A nanobody against an alphaproteobacterial ABM domain

The target was an ABM domain-containing protein from Alphaproteobacteria. Its site combined a helical surface with neighbouring loops and the edge of a sheet, mixing nonpolar side chains with charged ones. All structures and binding effects described here were computed, and none was measured in a laboratory.

Target sequence: MTVARHYVMHAKDADGAALDNALRAIADAVRPLPGCEGVEMLRDLANERRFIFIERWTDVDAHKAAGALLDKSVIKAMMAALDGPPEGAYLDYLLR

Starting nanobody sequence: QVQLQESGGGLVQPGGSLRLSCAASGSISDLNMMGWYRQTPGNQRELVATIIDDGNKDYADSLKGRFTISRENAENTVYLQMNSLKPEDTAIYYCKYSEFSYSDRGKWYWGQGTQVTVSS

Computed backbone of the complex, before any changes:
Amino acid sequence: MTVARHYVMHAKDADGAALDNALRAIADAVRPLPGCEGVEMLRDLANERRFIFIERWTDVDAHKAAGALLDKSVIKAMMAALDGPPEGAYLDYLLR
Amino acid sequence: QVQLQESGGGLVQPGGSLRLSCAASGSISDLNMMGWYRQTPGNQRELVATIIDDGNKDYADSLKGRFTISRENAENTVYLQMNSLKPEDTAIYYCKYSEFSYSDRGKWYWGQGTQVTVSS
């Protein structure tokens, strides 16, 4: 059943523009990959530097396999925009 | 695991220069960023400069032009060239290594710090 890969990320820049752009590029790269069911990107209304990035996958293994398929240049753009490591988790949908 | 070895700190007069180095060893990721932060007593660590493995650099705005970060990938070593040093540059300078893993948690490591003192 659908698994969420949930990331919390903090932007280096006050307006978050570089991270916003990098995450949009990642979303475009991820959507066509095997097992991806969609991507959501959200920004905390109380903290403009705080982003939530949610990928939906058919299972955990599909997400793990996706890493090898992504262009390193889009991942590096995200790394350059981060203020700290992303906090990632695999989550079950209990109510949707 | 990643271990960081910092060197190059010390006492220098205003207007002088120092070159810090930080060598990373152990299980080094292809997708990593290294950098320098500094800390004065009672304050949070502040960014000085970062460099990713492809050479892309970022600097604190106030330090641009005086400090230069560079990287030797064959030895996983980063350098901070500090020119035109001022008394306000006095701090403990920390090397930081961070890596991203798409399927696992990221790893962040700090060096032990090296003291830079700028005074007459």
């Amino acid at each position: 059943m659908t698994v969420a890969r949930h990331y919390v990320m903090h932007a280096k820049d006050a307006d978050g523009a570089a991270l916003d752009n990098a995450l949009r590029a990642i979303a475009d790269a991820v959507r066509p990959l095997p097992g991806c069911e969609g991507v959501e990107m959200l920004r905390d209304l109380a903290n403009e530097r705080r982003f939530i990035f949610i990928e939906r996958w058919t299972d955990v293994d599909a997400h793990k396999a996706a890493g090898a398929l992504l262009d390193k240049s889009v991942i590096k753009a995200m790394m350059a925009a981060l203020d700290g490591p992303p906090e990632g988790a695999y989550l079950d949908y209990l109510l949707r | 695991q990643v271990q960081l070895q910092e060197s190059g700190g010390g006492l220098v007069q205003p207007g002088g220069s120092l070159r810090l180095s930080c060598a990373a060893s152990g299980s080094i990721s292809d997708l990593n960023m290294m950098g320098w932060y500094r800390q004065t007593p009672g304050n949070q660590r502040e960014l000085v400069a970062t460099i990713i493995d492809d050479g892309n650099k970022d600097y604190a705005d106030s330090l641009k032009g005086r400090f230069t970060i560079s990287r030797e990938n064959a030895e996983n070593t980063v350098y901070l060239q500090m020119n035109s040093l001022k008394p306000e540059d006095t701090a403990i300078y920390y090397c930081k290594y961070s890596e991203f893993s798409y399927s696992d948690r990221g790893k962040w490591y700090w060096g032990q710090g090296t003291q830079v003192t700028v005074s007459s």

Numbering runs sequentially along each chain, without an antibody scheme. The starting nanobody met the site with all three binding loops, CDR1, CDR2 and CDR3. Each trial altered the working design, the best found up to that point, and was compared with it.

Trial 1. D58N changed a CDR2 aspartate that formed a salt bridge with the target's K12. The substitution was predicted to boost binding and entered the working design. The asparagine lay against target K12 and D83, while binder I52 gained contact with target M79. With acidic groups so close to the lysine, a neutral amide may have suited this spot better than another negative charge.

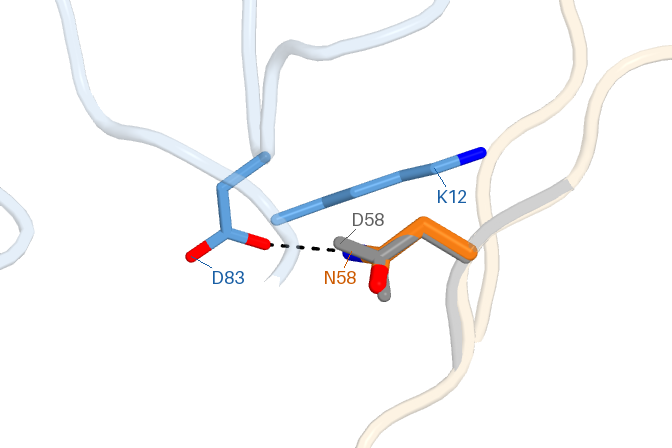
D58N beside target K12 and D83, with the old binder laid onto the new pose, the old side chain gray, the new one orange and target residues blue. In every panel, a dashed line is a polar contact in that particular model; the text goes by what most predictions agree on, which may be fewer bonds.

Trial 2. L31V in CDR1 accompanied Y102N and R105L in CDR3. L31 had rested on target I75, K76 and M79, and R105 had grazed target G88. Y102 had covered target H63, A66, G67 and L70, with hydrogen bonds to R5 and H63. The set was expected to reduce affinity sharply and was discarded. V31 missed target I75, and N102 kept only H63 and G67. Lost nonpolar coverage probably outweighed L105's new contact with target Y7.

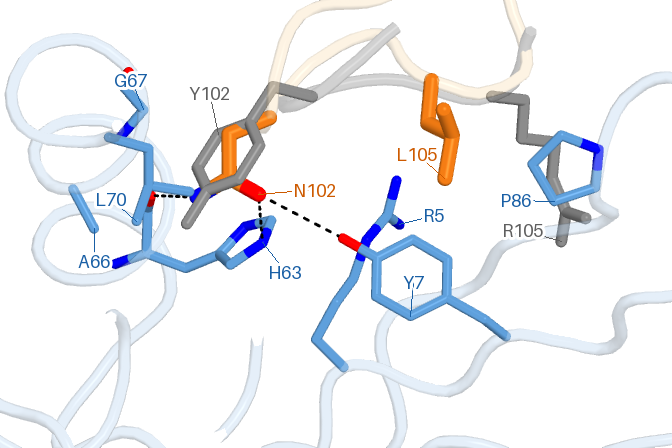
Y102N and R105L with target R5, Y7, H63, A66, G67, L70 and P86.

Trial 3. M33I in CDR1 was combined with F100V and S101W in CDR3. M33 had touched target G84, S101 had bonded through its backbone to target R5, and F100 had nestled among target Y7, I75, M78, M79 and P86. Binding was predicted to diminish greatly. I33 met target M79 and P85, and W101 reached H63, G67, L70 and I75, but V100 retained only M79 and P86. Binder Y102 also lost hydrogen bonds, so underfilling at 100 and crowding at 101 were both plausible causes.

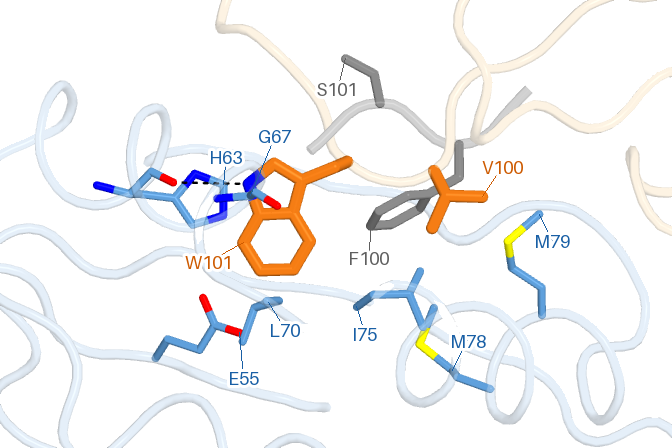
S101W and F100V with target E55, H63, G67, L70, I75, M78 and M79.

Trial 4. N32R in CDR1 came with K96M and S103Y in CDR3. N32 and K96 had only brushed target M79 and P85, respectively, while S103 touched target K64 and made a backbone hydrogen bond to Y90. Predicted binding was essentially unchanged, and the working design stood. M96 settled on target P85, Y103 kept K64 without the Y90 bond, and R32 remained peripheral. Small gains and losses may have cancelled.

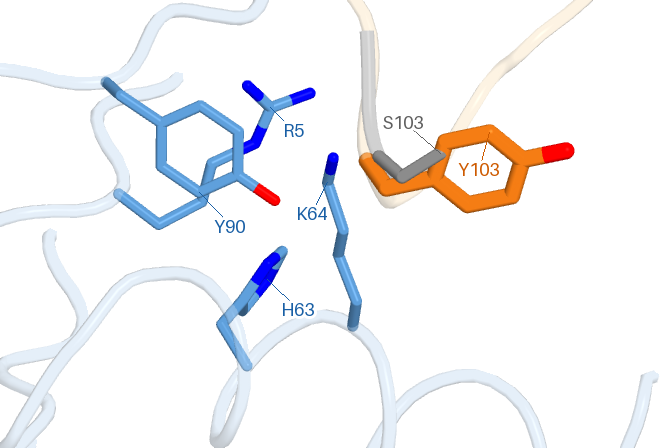
S103Y with target R5, H63, K64 and Y90.

Trial 5. I52V and N58D in CDR2 were joined by S103T. On the target, I52 had contacted M79 and A80, N58 had met K12 and D83, and S103 had met K64 and Y90. The combination was expected to reduce affinity and was dropped. The pose shifted, with V52 trading target M79 for K76 and T103 bonding through its backbone to R5. D58 recovered the salt bridge to target K12 but approached the like-charged D13, a possible repulsion consistent with trial 1.

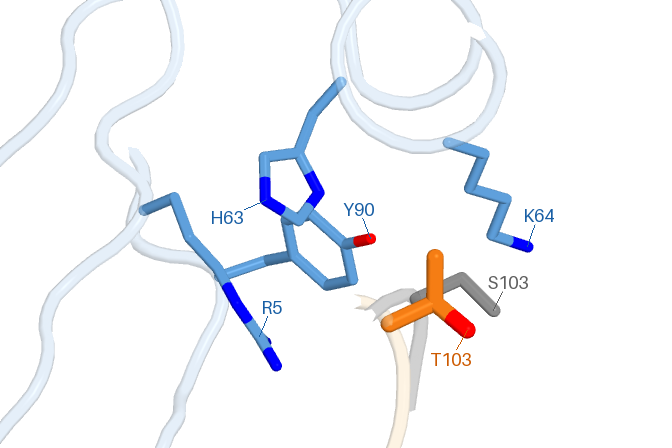
S103T with target R5, H63, K64 and Y90.

Trial 6. N58Y placed an aromatic ring where asparagine had touched target K12 and D83. This was predicted to diminish binding, so N58 stayed. Tyrosine contacted only target K12, and although new hydrogen bonds appeared nearby, binder K57 lost its backbone bond to that lysine. Neutrality alone seemed insufficient, and the ring may have been too bulky.

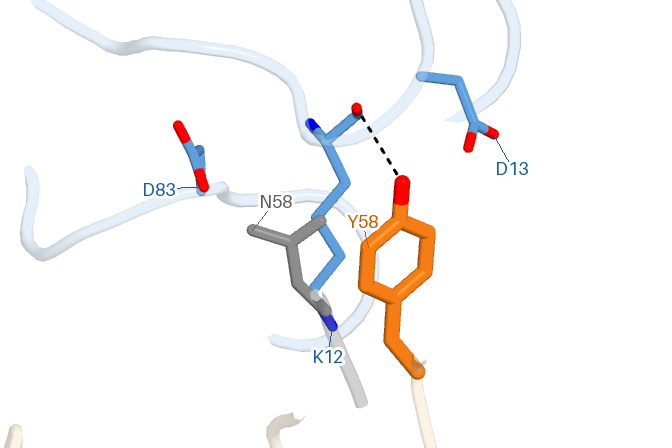
N58Y with target K12, D13 and D83.

Trial 7. S98W enlarged a CDR3 residue that had touched only the target's P85. The tryptophan was expected to enhance affinity and was carried forward. It spread across target M79, L82, G84 and P85, where a helix gives way to a loop. The broad indole probably buried nonpolar surface that serine could not reach.

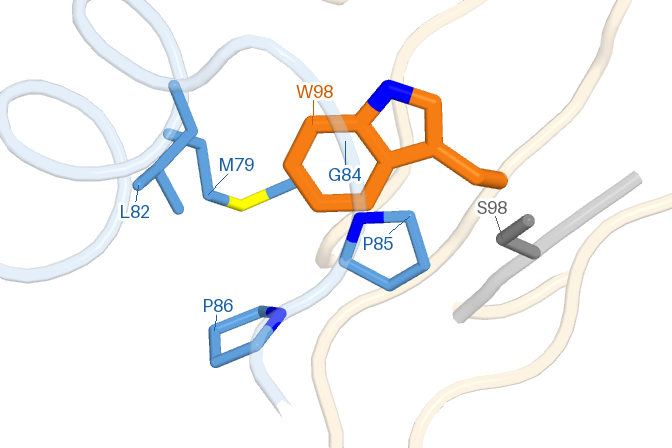
S98W with target M79, L82, G84, P85 and P86.

Trial 8. D30Y replaced the CDR1 aspartate that formed a salt bridge with target K72. Binding was predicted to diminish, and the aspartate was retained. Tyrosine still lay against the lysine, but binder I52 lost contact with target M79 and A80. Nonpolar contact with K72 appeared to be a poor substitute for charge pairing.

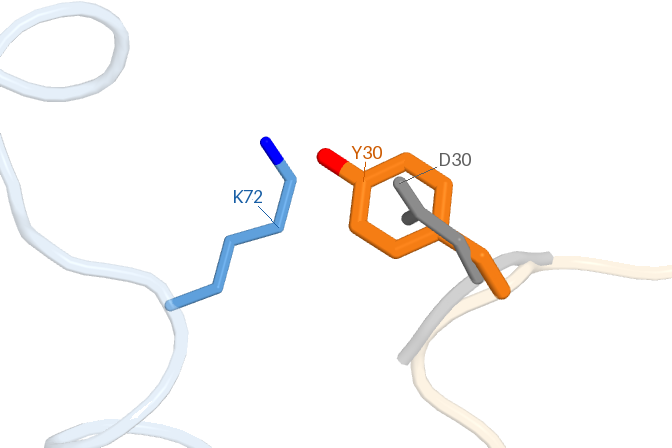
D30Y with target K72.

Trial 9. D30Q, F100R and S103G were made together. D30 had paired with target K72, S103 had touched K64, and F100 had sat among Y7, I75, M78, M79 and P86. Expected affinity fell steeply, and the variant was set aside. It could not be placed reliably on the target, leaving no new contacts to interpret. Putting a charge into a nonpolar hollow while removing a salt bridge was a plausible explanation.

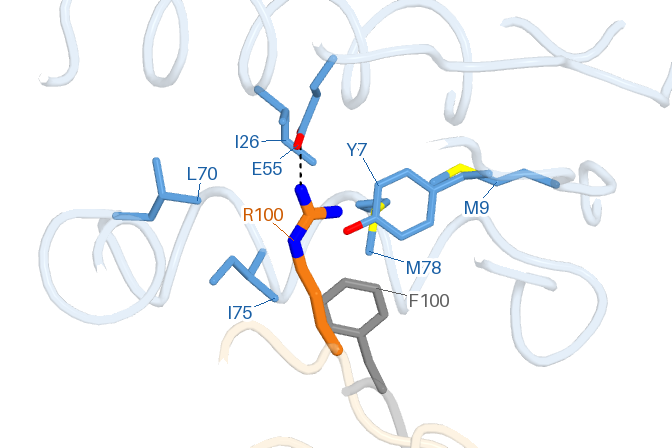
F100R with target Y7, M9, I26, E55, L70, I75 and M78.

Trial 10. L31V, now alone, shortened the leucine lying on target K72, I75, K76 and M79. It was predicted to diminish binding severely and was not kept. Valine again missed target I75, and binder Y102 exchanged its hydrogen bond to target H63 for one to E55. The shorter, branched side chain probably fitted the helix less well, which could also account for part of the loss in trial 2.

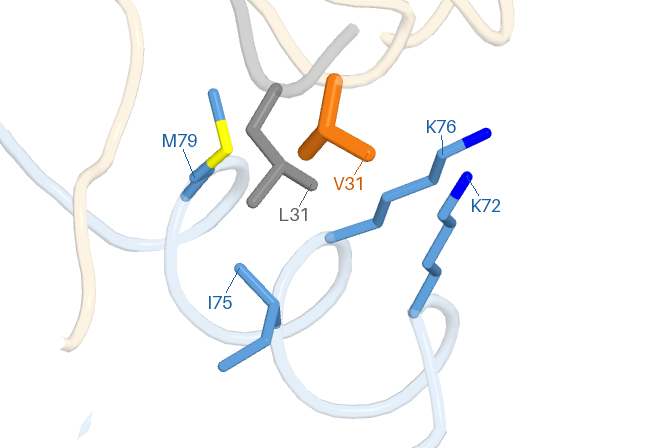
L31V with target K72, I75, K76 and M79.

Trial 11. Y102W was paired with D104G in CDR3. Y102 had covered target H63, A66, G67 and L70, bonding to H63 and, through its backbone, to R5 and Y7. D104 had made a backbone bond to target R5. The pair was predicted to boost binding and joined the working design. All those contacts survived, and W102 added target I75 and a hydrogen bond to the H63 backbone. The larger ring offered a likely explanation, although its effect was not separated from the glycine's.

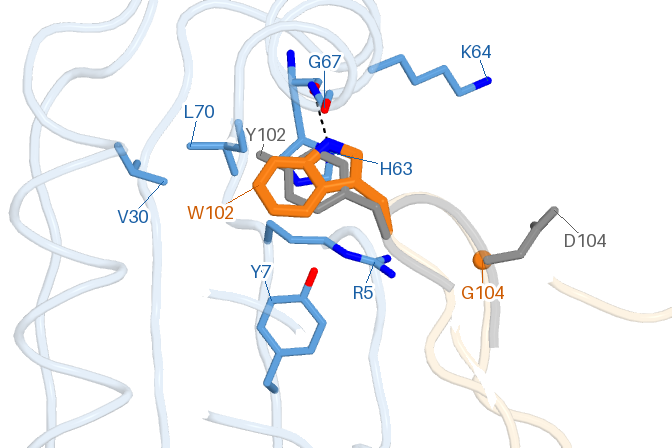
Y102W and D104G with target R5, Y7, V30, H63, K64, G67 and L70.

Trial 12. L31F exchanged the leucine on target K72, I75, K76 and M79 for an aromatic residue. Expected affinity hardly moved, so leucine remained. Phenylalanine touched the same residues. Taken with the valine result, this suggested that the position needed the reach of leucine but gained nothing from further bulk.

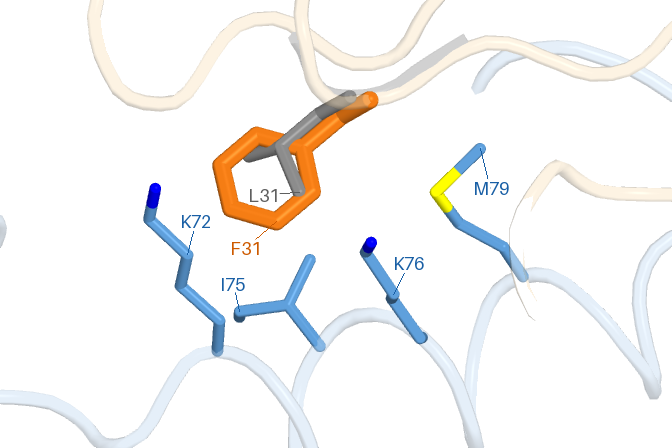
L31F with target K72, I75, K76 and M79.

Trial 13. S103D introduced a charge where serine had touched target K64 and Y90. The substitution was expected to reduce affinity and was left out. Aspartate contacted target K64 without forming a salt bridge, and binder W102 lost its backbone bond to R5 and its contact with A66. The change may have unsettled the neighbouring tryptophan without offering a compensating charge pair.

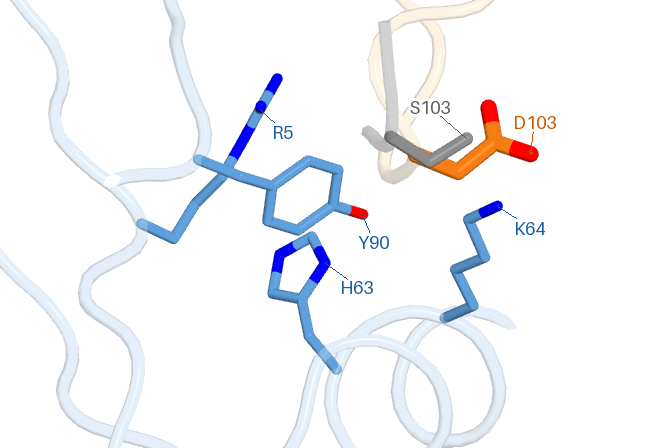
S103D with target R5, H63, K64 and Y90.

Trial 14. N32H, N58T and F100G altered all three loops. N32 and N58 had only skimmed target M79 and K12, respectively, whereas F100 had engaged Y7, I75, M78, M79 and P86. The set was predicted to diminish binding greatly and was rejected. The pose moved, H32 stayed peripheral, and T58 bonded to target K12. G100 scarcely reached target I75 and M79, making the vacated hollow the likeliest, though not isolated, cause.

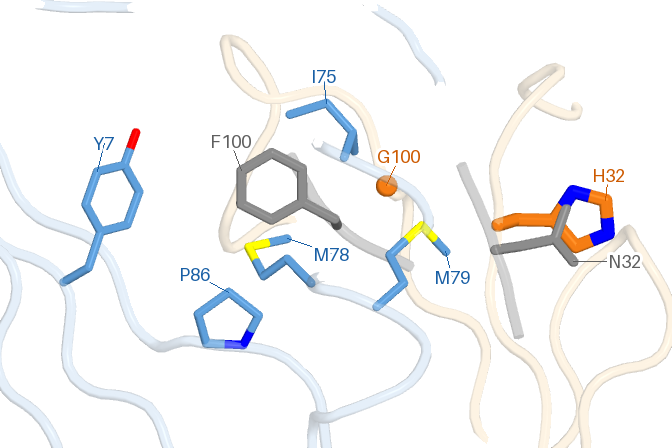
F100G and N32H with target Y7, I75, M78, M79 and P86.

Trial 15. S29H, G55A and E99D fell in CDR1, CDR2 and CDR3, respectively. Neither S29 nor G55 had a persistent target contact, and E99 only grazed target P85. Together they were expected to enhance affinity, and all were adopted. The new residues were just as detached as the old, so the contacts did not explain the gain.

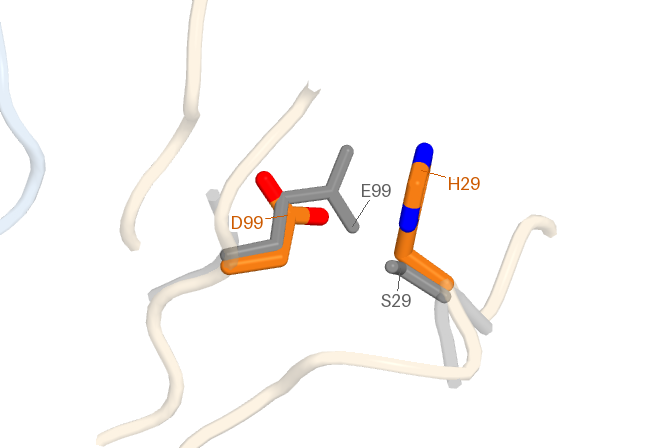
E99D and S29H, with no target residue close enough to be drawn.

Trial 16. D30M, F100Y and S103N replaced the binder's partners for target K72, the I75/M78/M79/P86 hollow and K64, respectively. A large drop in binding was predicted, and the working design was unchanged. Each new residue touched the same partners, but the salt bridge vanished and binder W102 lost its backbone bonds to target R5 and Y7. Those losses probably mattered, and the tyrosine hydroxyl may also have been ill suited to nonpolar surroundings.

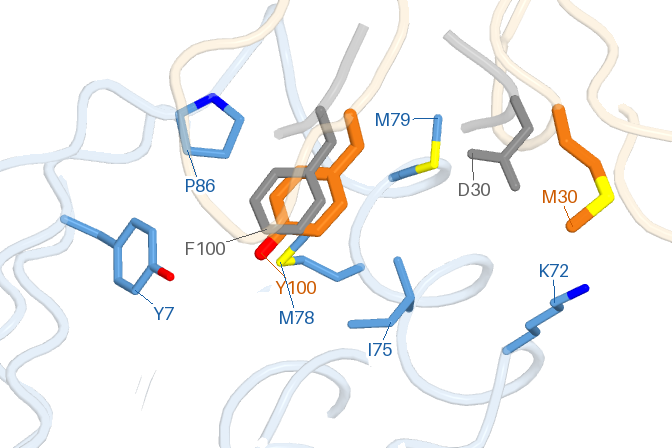
F100Y and D30M with target Y7, K72, I75, M78, M79 and P86.

Trial 17. D30Y was combined with W102V and G106V in CDR3. D30 had paired with target K72, and G106 had brushed P85 and P86. W102 had spanned target H63, A66, G67, L70 and I75, with hydrogen bonds to R5, Y7 and H63. The variant was expected to reduce affinity drastically and was abandoned. No dependable binding arrangement emerged. Removing the large ring probably compounded the cost already seen for D30Y.

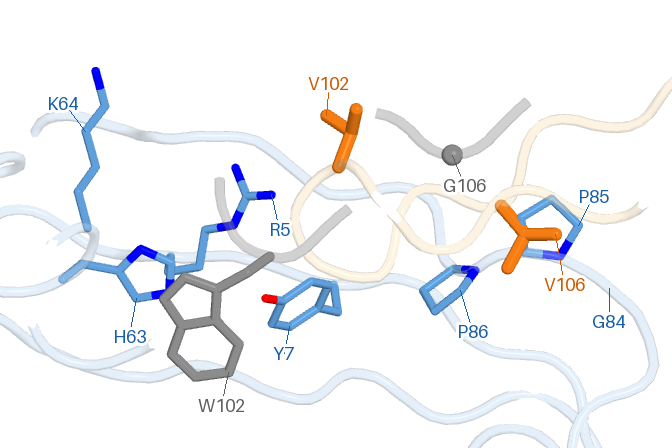
W102V and G106V, with the variant laid onto the earlier design's pose, near target R5, Y7, H63, K64, G84, P85 and P86.

Trial 18. S103D was tried in the updated working design, where serine touched target K64. It was again predicted to diminish binding, and serine stayed. D103 made a backbone bond to target R5, but binder W102 and G104 lost theirs, and W102 also lost its bond to Y7. As before, the aspartate seemed to disturb the loop's attachment to the target strand.

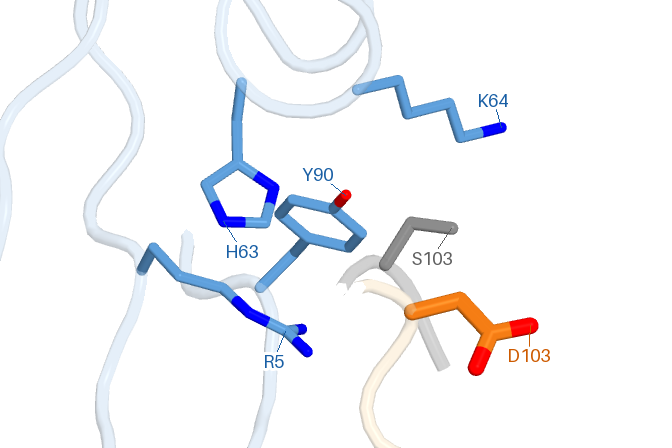
S103D with target R5, H63, K64 and Y90.

Trial 19. M33V in CDR1 and W108T in CDR3 accompanied S103D. M33 had lightly touched target M79 and A80, S103 had met K64, and W108 had rested on P85. This combination was predicted to boost binding and became the working design. V33 settled on target M79, while D103 and T108 only grazed R5 and P85, respectively. Binder W102 gained target K64 and kept its bond to R5, though not to Y7. Because S103D alone had fared worse, its companions probably offset or altered its effect, but neither was tested singly.

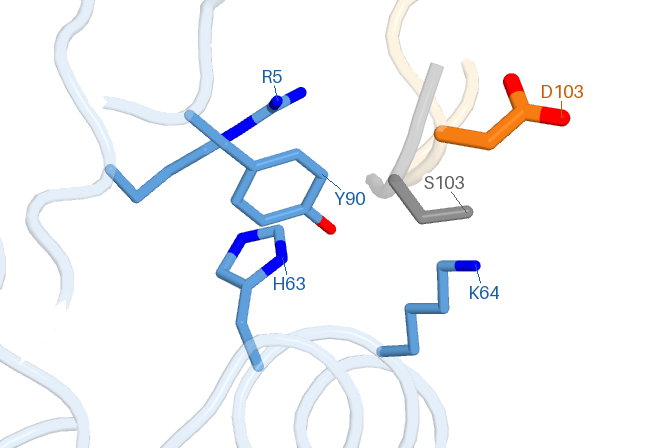
S103D with target R5, H63, K64 and Y90.

The design from trial 19 was the best overall, with a confidently modelled interface and far stronger predicted binding than the start. It carried S29H, M33V, G55A, D58N, S98W, E99D, Y102W, S103D, D104G and W108T.

Final nanobody sequence: QVQLQESGGGLVQPGGSLRLSCAASGSIHDLNVMGWYRQTPGNQRELVATIIDDANKNYADSLKGRFTISRENAENTVYLQMNSLKPEDTAIYYCKYWDFSWDGRGKTYWGQGTQVTVSS

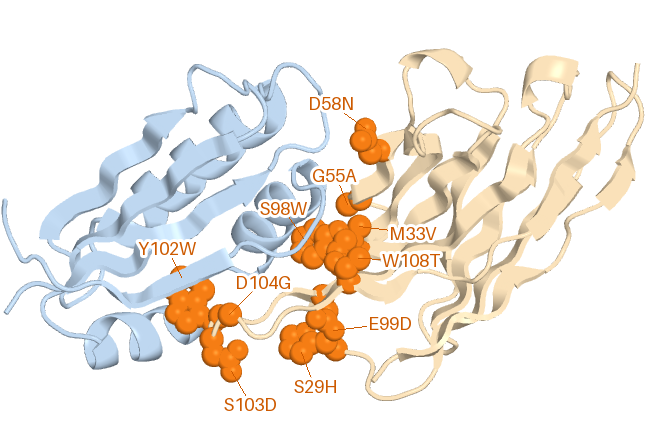
The whole final complex, with the target pale blue, the binder pale orange and side chains that differ from the start as orange spheres.

For this target, the predictions favored large, mainly nonpolar side chains in CDR3. Binder W98 covered target M79, L82, G84 and P85; F100 filled the hollow formed by I75, M78, M79 and P86; and W102 lay along the surface from H63 to L70, hydrogen bonding to H63. Leucine or phenylalanine at binder position 31 suited the helix bearing target K76 and M79, where binder V33 and I52 added contact. At the margins, the modelled interface paired binder D30 and D53 with target K72 and K76, respectively, although D53 was never varied. Near target K12, where acidic residues were close, a compact neutral asparagine was preferred at binder position 58.

The predictions argued against valine at binder position 31, aspartate or tyrosine at 58, removal of the acid at 30, and aspartate at 103 on its own. Every variant that replaced F100 or shrank residue 102 also fared much worse, though always alongside other substitutions. The favored binder thus kept its aromatic side chains on the target's nonpolar patches and placed its acids where they could meet a lysine without also meeting another acid.